# Tuning a nanobody against AmmeMemoRadiSam system protein A

An arginine in a proline-rich loop marks one side of this site on AmmeMemoRadiSam system protein A from Glycomycetaceae. Strands and helices bearing several hydrophobic side chains make up much of the rest.

Target sequence, possibly a single domain: MEPNLGPVLTALARSAVATSFGPRPPGAAELLADTPPALAEKAATFVTLEREHALRGCIGTLVALRPLGVDVVRNARLAARDPRLPPVEADEVPGLTVKVAVLTPAEPLAAQDFPALLDALRPGADGLTLKDGDGRRATFLPSVWAAQPDPERFVAALLRKGGWPRRSWAGDLRSAPWPKGLRAERYGTVEYVSAP

Starting nanobody: QVQLQESGGGLVQPGGSLRLSCAASGFSEFVIYMSWVRQAPGEGREWVSRINVKNGSTYYADSVKGRFTIARDNVKNTLYLLMDSLKSDDTAVYYCARLDAFFSYDNLEQYWGQGTQVTVSS

The two are predicted to dock like this:
Amino acid sequence: MEPNLGPVLTALARSAVATSFGPRPPGAAELLADTPPALAEKAATFVTLEREHALRGCIGTLVALRPLGVDVVRNARLAARDPRLPPVEADEVPGLTVKVAVLTPAEPLAAQDFPALLDALRPGADGLTLKDGDGRRATFLPSVWAAQPDPERFVAALLRKGGWPRRSWAGDLRSAPWPKGLRAERYGTVEYVSAP
Amino acid sequence: QVQLQESGGGLVQPGGSLRLSCAASGFSEFVIYMSWVRQAPGEGREWVSRINVKNGSTYYADSVKGRFTIARDNVKNTLYLLMDSLKSDDTAVYYCARLDAFFSYDNLEQYWGQGTQVTVSS
Repeated sequence: MEPNLGPVLTALARSAVATSFGPRPPGAAELLADTPPALAEKAATFVTLEREHALRGCIGTLVALRPLGVDVVRNARLAARDPRLPPVEADEVPGLTVKVAVLTPAEPLAAQDFPALLDALRPGADGLTLKDGDGRRATFLPSVWAAQPDPERFVAALLRKGGWPRRSWAGDLRSAPWPKGLRAERYGTVEYVSAP
Repeated sequence: QVQLQESGGGLVQPGGSLRLSCAASGFSEFVIYMSWVRQAPGEGREWVSRINVKNGSTYYADSVKGRFTIARDNVKNTLYLLMDSLKSDDTAVYYCARLDAFFSYDNLEQYWGQGTQVTVSS
């Protein structure tokens, strides 16, 4: 692990946005020239762009399908054009706060009921993905714990977000029926922030 | 269920005024932005205006600055767009949009209304 990876990743994200406004934006390979070898390792990231404490975009990747640096460039440019928000303008880029969250590899949680899942979770630390064989999938990044520190409510809200049946999340979670085929994975994040 | 219902569209002459309303079902502590977005025939979406529901700050597209005003009534849970000095270029379907952030900015949900037609024609 590179000790100074944060400044590299946030500078990369800012540069990816800044260079995206011309007719032929540089590709990821050009932007990644002379970056540390760690950026070639596969990783998933979220890029958040803010200006004066207002959200300008947030786009991320949940599965490590591409090199870390490529994923940051991709997500930064998509965040600047987040379809849920007015697009970032070129003259705004120096004033952006840039946040890059790097996800650690997901690992299975060996839980077959909610008491086991709740006992295995590490509040404040774990990102949690729930999925089943019917296409349901939902995740909360570790940052969610700050707003929802209660593990039962955390898991219930995640089940609700993912569209699982109400009987699994609307009542006492420790006695709720475990949805068919439900699997859990945990992961962590390291977040880096660059102010304007 | 979040439901957004626009009203107040119609036919108006150039230079005229309209007030659009968007009634939102339910209040949510997670709402961060409410917006007006328009789409003219054969064109992409244009973000007309946005209000940050937490601090009241506003955004306006350059095409409408000084002519349009976004406002929110927290008691009635209603978003407004006051449109003055209307031009033919303002002809579009106007949509109300709501962006919620559930616990963090990496967990966003966007909701859309059905739209209301505004036609500016002499």

In the starting model, that arginine, Arg84, lay against the nanobody's framework and CDR3. Every structure and effect on binding described here was computed, not measured. Numbering is sequential along each chain, without an antibody scheme. Each candidate was made from, and compared with, the best design so far, called the reference.

## 1. I32L

Binder Ile32, in CDR1, grazed target Leu55. The mutation was predicted to be beneficial and was kept. Leucine made the same marginal contact, leaving the gain unexplained.

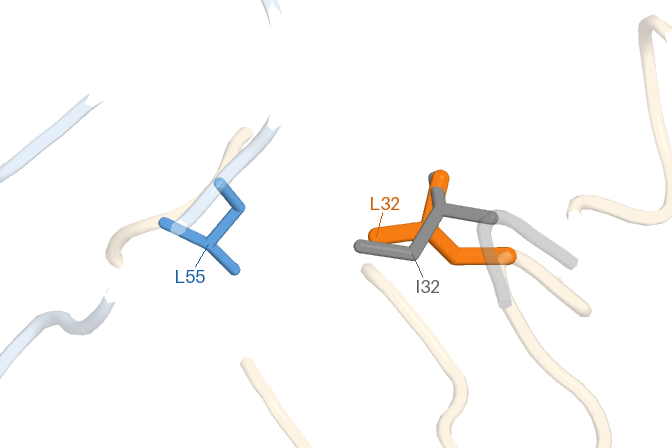
I32L beside target Leu55, with the old side chain gray, the new one orange and the target residue blue. These views use one predicted model apiece and draw its polar contacts as dashes; only those that persist from model to model count as bonds in the text.

## 2. D106S/L108F

In CDR3, Asp106 touched target Phe46 and Leu141 and hydrogen-bonded to Ser143, while Leu108 rested against target Leu55 and Arg84. The pair was predicted to weaken binding and was dropped. No reliable pose emerged, and either mutation could have been responsible.

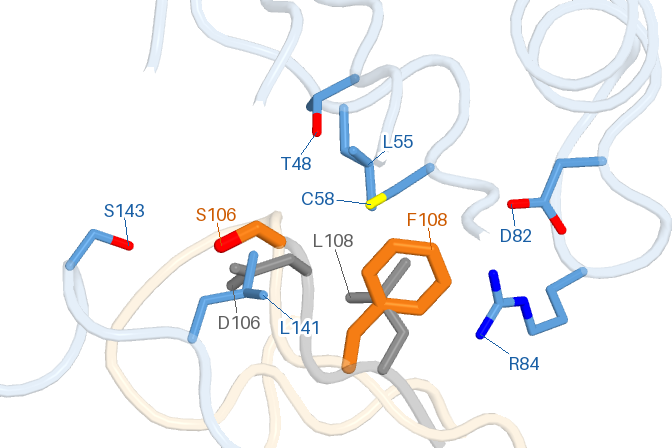
D106S/L108F among target Leu55, Arg84, Leu141 and Ser143.

## 3. F103L

Phe103 of CDR3 covered a largely helical target patch comprising Phe140, Val144, Ala147, Gln148 and Ala157. The candidate was predicted to bind worse, so phenylalanine stayed. Its placement was uncertain, but leucine may cover this broad patch less well than a flat ring.

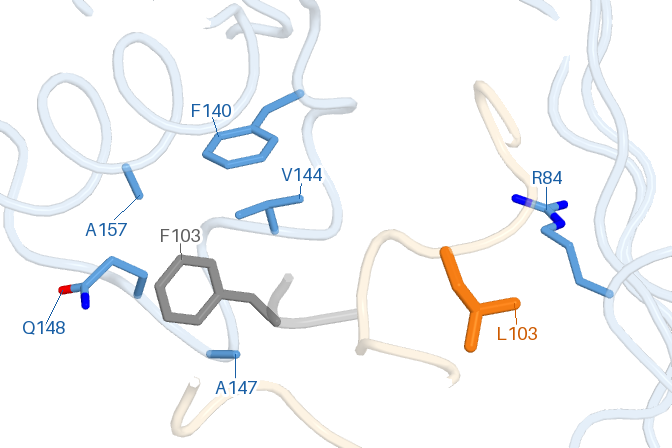
F103L overlaid on the reference pose, near target Phe140, Val144 and Ala157.

## 4. E29M/R50A

Binder Glu29 had no consistent partner, and Arg50, in CDR2, sat near the like charge of target Arg56. Together the mutations were predicted to be neutral and were not kept. In an altered pose, Met29 brushed target Gln148 and Arg153, and Ala50 brushed target Arg84. The rearrangement may have offset any relief from repulsion.

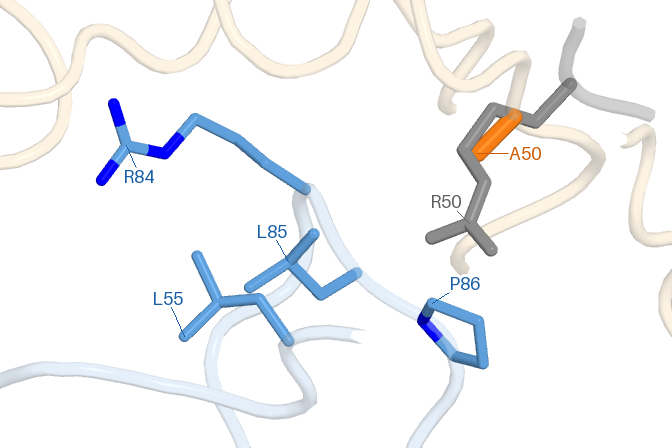
R50A near target Leu55, Arg84, Leu85 and Pro86.

## 5. N107F

Binder Asn107 touched target Phe140 and hydrogen-bonded to Lys161. Predicted binding was about the same, and the reference stood. Phenylalanine contacted both residues, while binder Asp106 gained a backbone hydrogen bond to target Lys161, perhaps compensating for the lost bond.

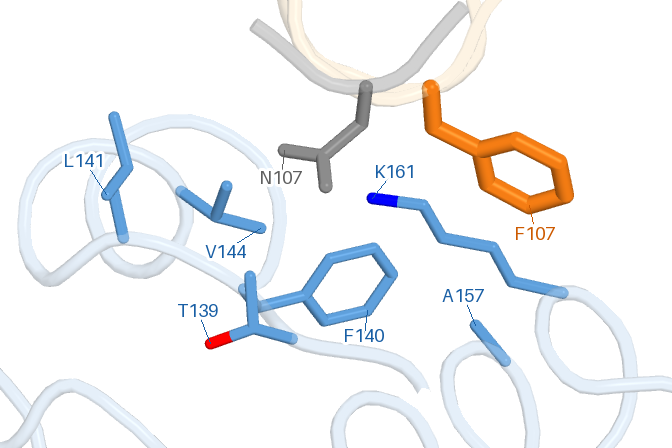
N107F beside target Phe140 and Lys161.

## 6. L99M/Q110D

Binder Leu99 lay against target Arg84 and Leu85, while binder Gln110 touched that arginine and hydrogen-bonded to its backbone. The combination was predicted to be deleterious and was discarded. Without a dependable pose, the cause remained unclear. An acid placed near an arginine need not form a salt bridge.

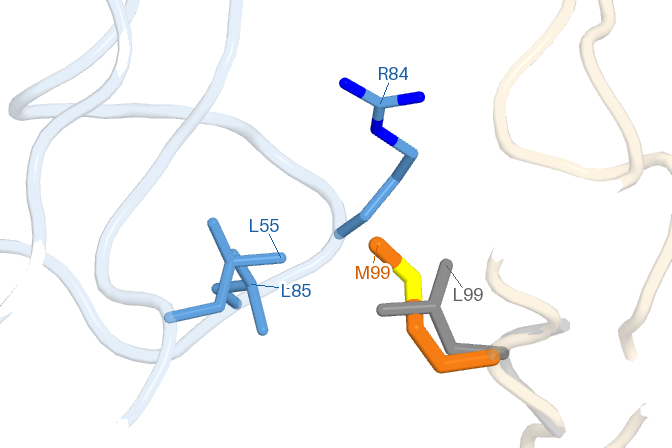
L99M overlaid on the reference pose, near target Leu55, Arg84 and Leu85.

## 7. F103V

Binder Phe103 spanned the patch around target Val144. With valine, the candidate was predicted to bind far worse and was set aside. It could not be placed reliably. Valine is shorter than leucine, so the larger penalty suggested that reach matters here.

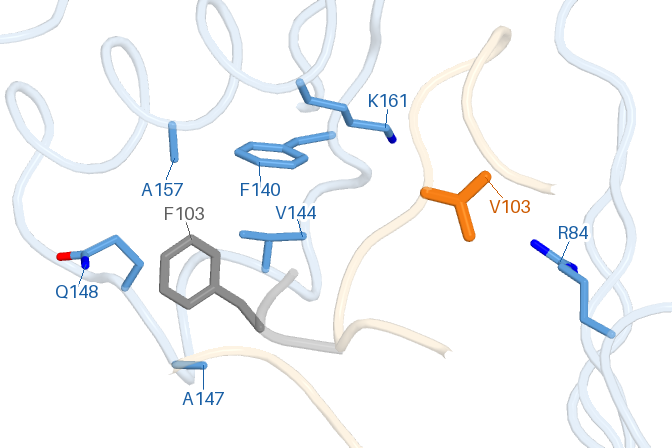
F103V overlaid on the reference pose, near target Phe140, Val144 and Ala157.

## 8. Y105H

Tyr105 of CDR3 contacted target Glu50 and Leu55 and hydrogen-bonded to the backbone of His53. Histidine was predicted to weaken binding and was not adopted. The pose changed, leaving it only skimming target Ile59 and Gly60. The smaller ring probably could not bridge tyrosine's partners.

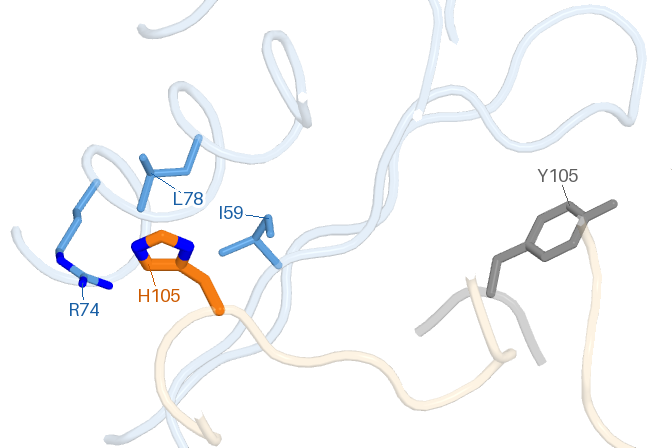
Y105H near target Ile59, Arg74 and Leu78, with the reference overlaid on the new pose.

## 9. F103Y

This mutation added a hydroxyl to binder Phe103, the ring on the target's helical patch. The candidate was predicted to bind better and became the reference. Tyrosine kept the same partners, consistent with a preference for aromatic rings, although the contacts did not explain its advantage.

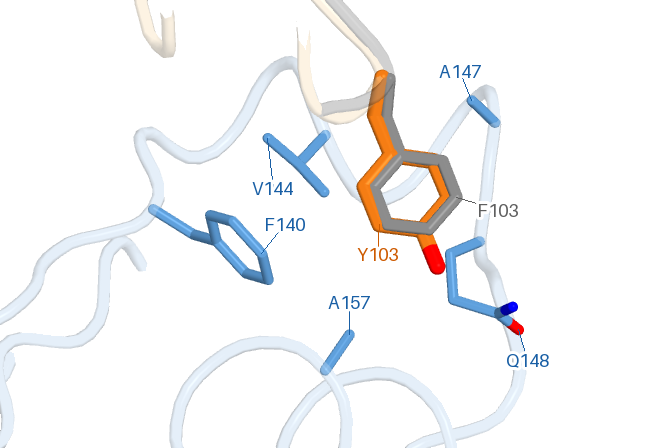
F103Y against target Phe140, Val144, Ala147, Gln148 and Ala157.

## 10. L99V/L108W

Binder Leu99 touched target Arg84 and Leu85, and binder Leu108 touched target Leu55 and Arg84. The pair was predicted to be neutral, so both leucines remained. In a different pose, Val99 kept its partners and Trp108 met target Ile59 and Arg84, apparently trading one hydrophobic contact for another.

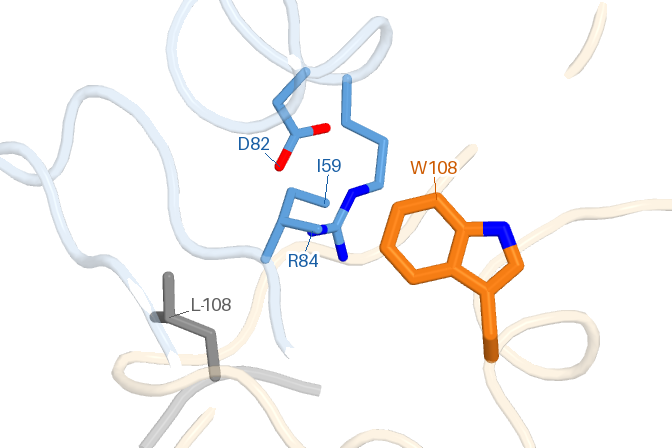
L108W near target Ile59, Asp82 and Arg84, with the reference overlaid on the new pose.

## 11. Y103M/N107W

Binder Tyr103 occupied the helical patch, while binder Asn107 touched target Phe140 and hydrogen-bonded to Lys161. These mutations were predicted to be strongly deleterious and were dropped. No trustworthy pose resulted. Losing the ring at 103 fitted the earlier pattern, but tryptophan's bulk could also have contributed.

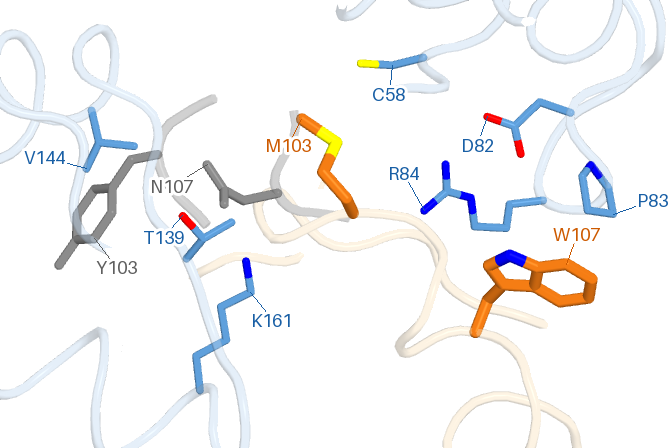
Y103M/N107W overlaid on the reference pose, near target Arg84, Val144 and Lys161.

## 12. Y103F/D106Y

Binder Tyr103 lay on the helical patch, and binder Asp106 against target Phe46 and Leu141. The pair was predicted to strengthen binding and was carried forward. Phe103 retained the patch. Tyr106 kept aspartate's partners, added target Cys58 and Ala101, and hydrogen-bonded to Glu191, while binder Asn107 gained packing against target Lys161.

Only D106Y separated this design from candidate 1, so the gain over that candidate belonged to Tyr106, probably through fuller coverage of the target's strands.

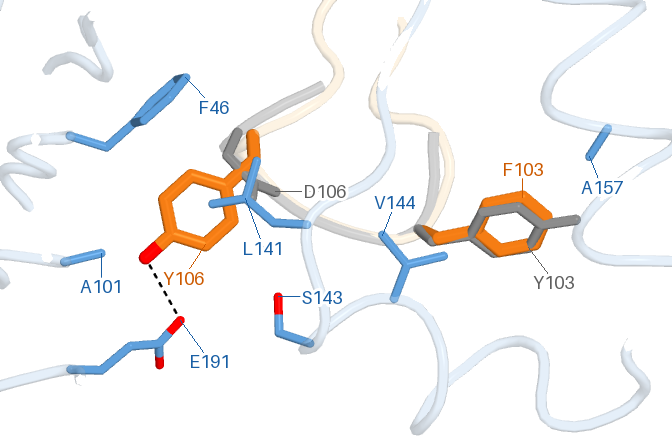
Y103F/D106Y among target Phe46, Ala101, Leu141, Val144 and Glu191.

## 13. N52D/Q110V

Binder Asn52 made no lasting contact, whereas Gln110 leaned on target Arg84. This candidate was predicted to bind worse and was discarded. Val110 still touched the arginine, and Asp52 remained unengaged. Binder Leu32 and Tyr105 even gained packing against target Leu55 and Thr48, respectively, so the contacts did not account for the loss.

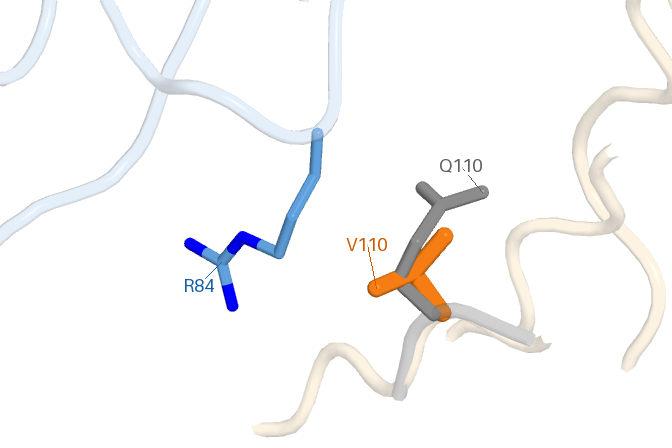
Q110V beside target Arg84.

## 14. R50M/Y106H

Binder Arg50 sat near target Arg56, while binder Tyr106 contacted target Phe46, Cys58, Ala101, Leu141 and Glu191. The combination was predicted to be beneficial and became the reference. Met50 settled against target Leu85 and Pro86. His106 retained target Phe46 and Leu141 and hydrogen-bonded to Ser143.

Binder Ser104 also bonded to that serine, and binder Leu32 and Tyr105 gained packing against target Leu55 and Thr48, respectively. Reduced repulsion, hydrophobic contact and new hydrogen bonds may all have helped, but neither mutation was tested alone.

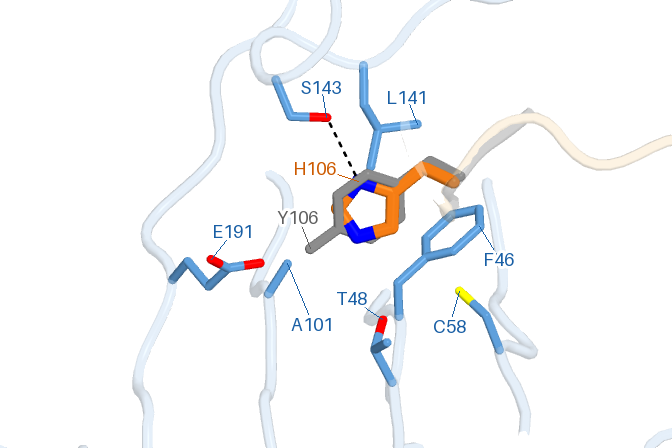
Y106H among target Phe46, Leu141, Ser143 and Glu191.

## 15. L32F

Binder Leu32 rested on target Leu55. Phenylalanine was predicted to weaken binding, so leucine stayed. The ring kept that contact and binder Tyr105 gained target Cys58, but binder Ser104 lost its hydrogen bond to target Ser143. The added bulk may have nudged CDR3.

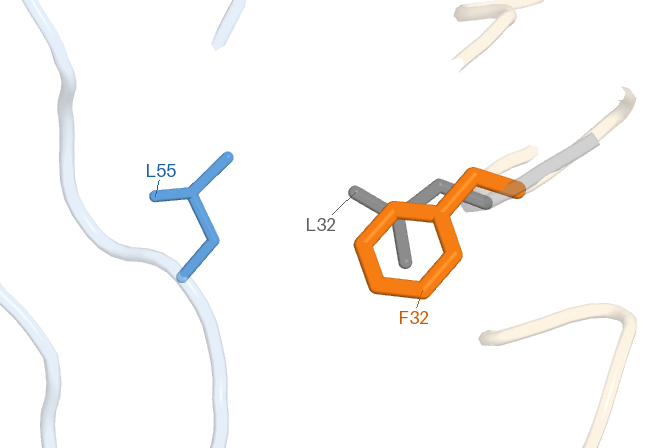
L32F beside target Leu55.

## What the predictions favor

Candidate 14, carrying I32L/R50M/D106H relative to the start, was the best overall and was predicted to bind far better than the starting nanobody, with a confidently modelled interface.

Final sequence: QVQLQESGGGLVQPGGSLRLSCAASGFSEFVLYMSWVRQAPGEGREWVSMINVKNGSTYYADSVKGRFTIARDNVKNTLYLLMDSLKSDDTAVYYCARLDAFFSYHNLEQYWGQGTQVTVSS

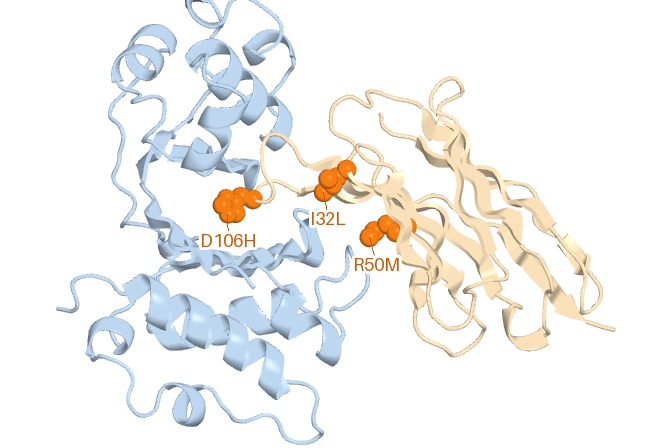
The final complex, with the target pale blue, the binder pale orange and side chains differing from the start as orange spheres.

The predictions favor an aromatic ring at binder position 103 to cover the helical patch, with tyrosine ahead of phenylalanine in their one direct comparison. At 106, they favor a hydrogen-bonding ring against target Phe46 and Leu141. Binder Leu32, Tyr33, Tyr105 and Leu108 surround target Leu55, with Tyr33 bonding to its backbone.

The target loop from Arg84 to Pro86 is met mostly by hydrophobic binder residues, namely Trp47, Met50, Tyr59, Leu99 and Leu108, together with Gln110. Binder position 107 accepts asparagine or phenylalanine.

The predictions argue against aliphatic residues at binder position 103, histidine at 105 and phenylalanine at 32. They also suggest retaining Gln110, although both unfavorable replacements came with a second mutation.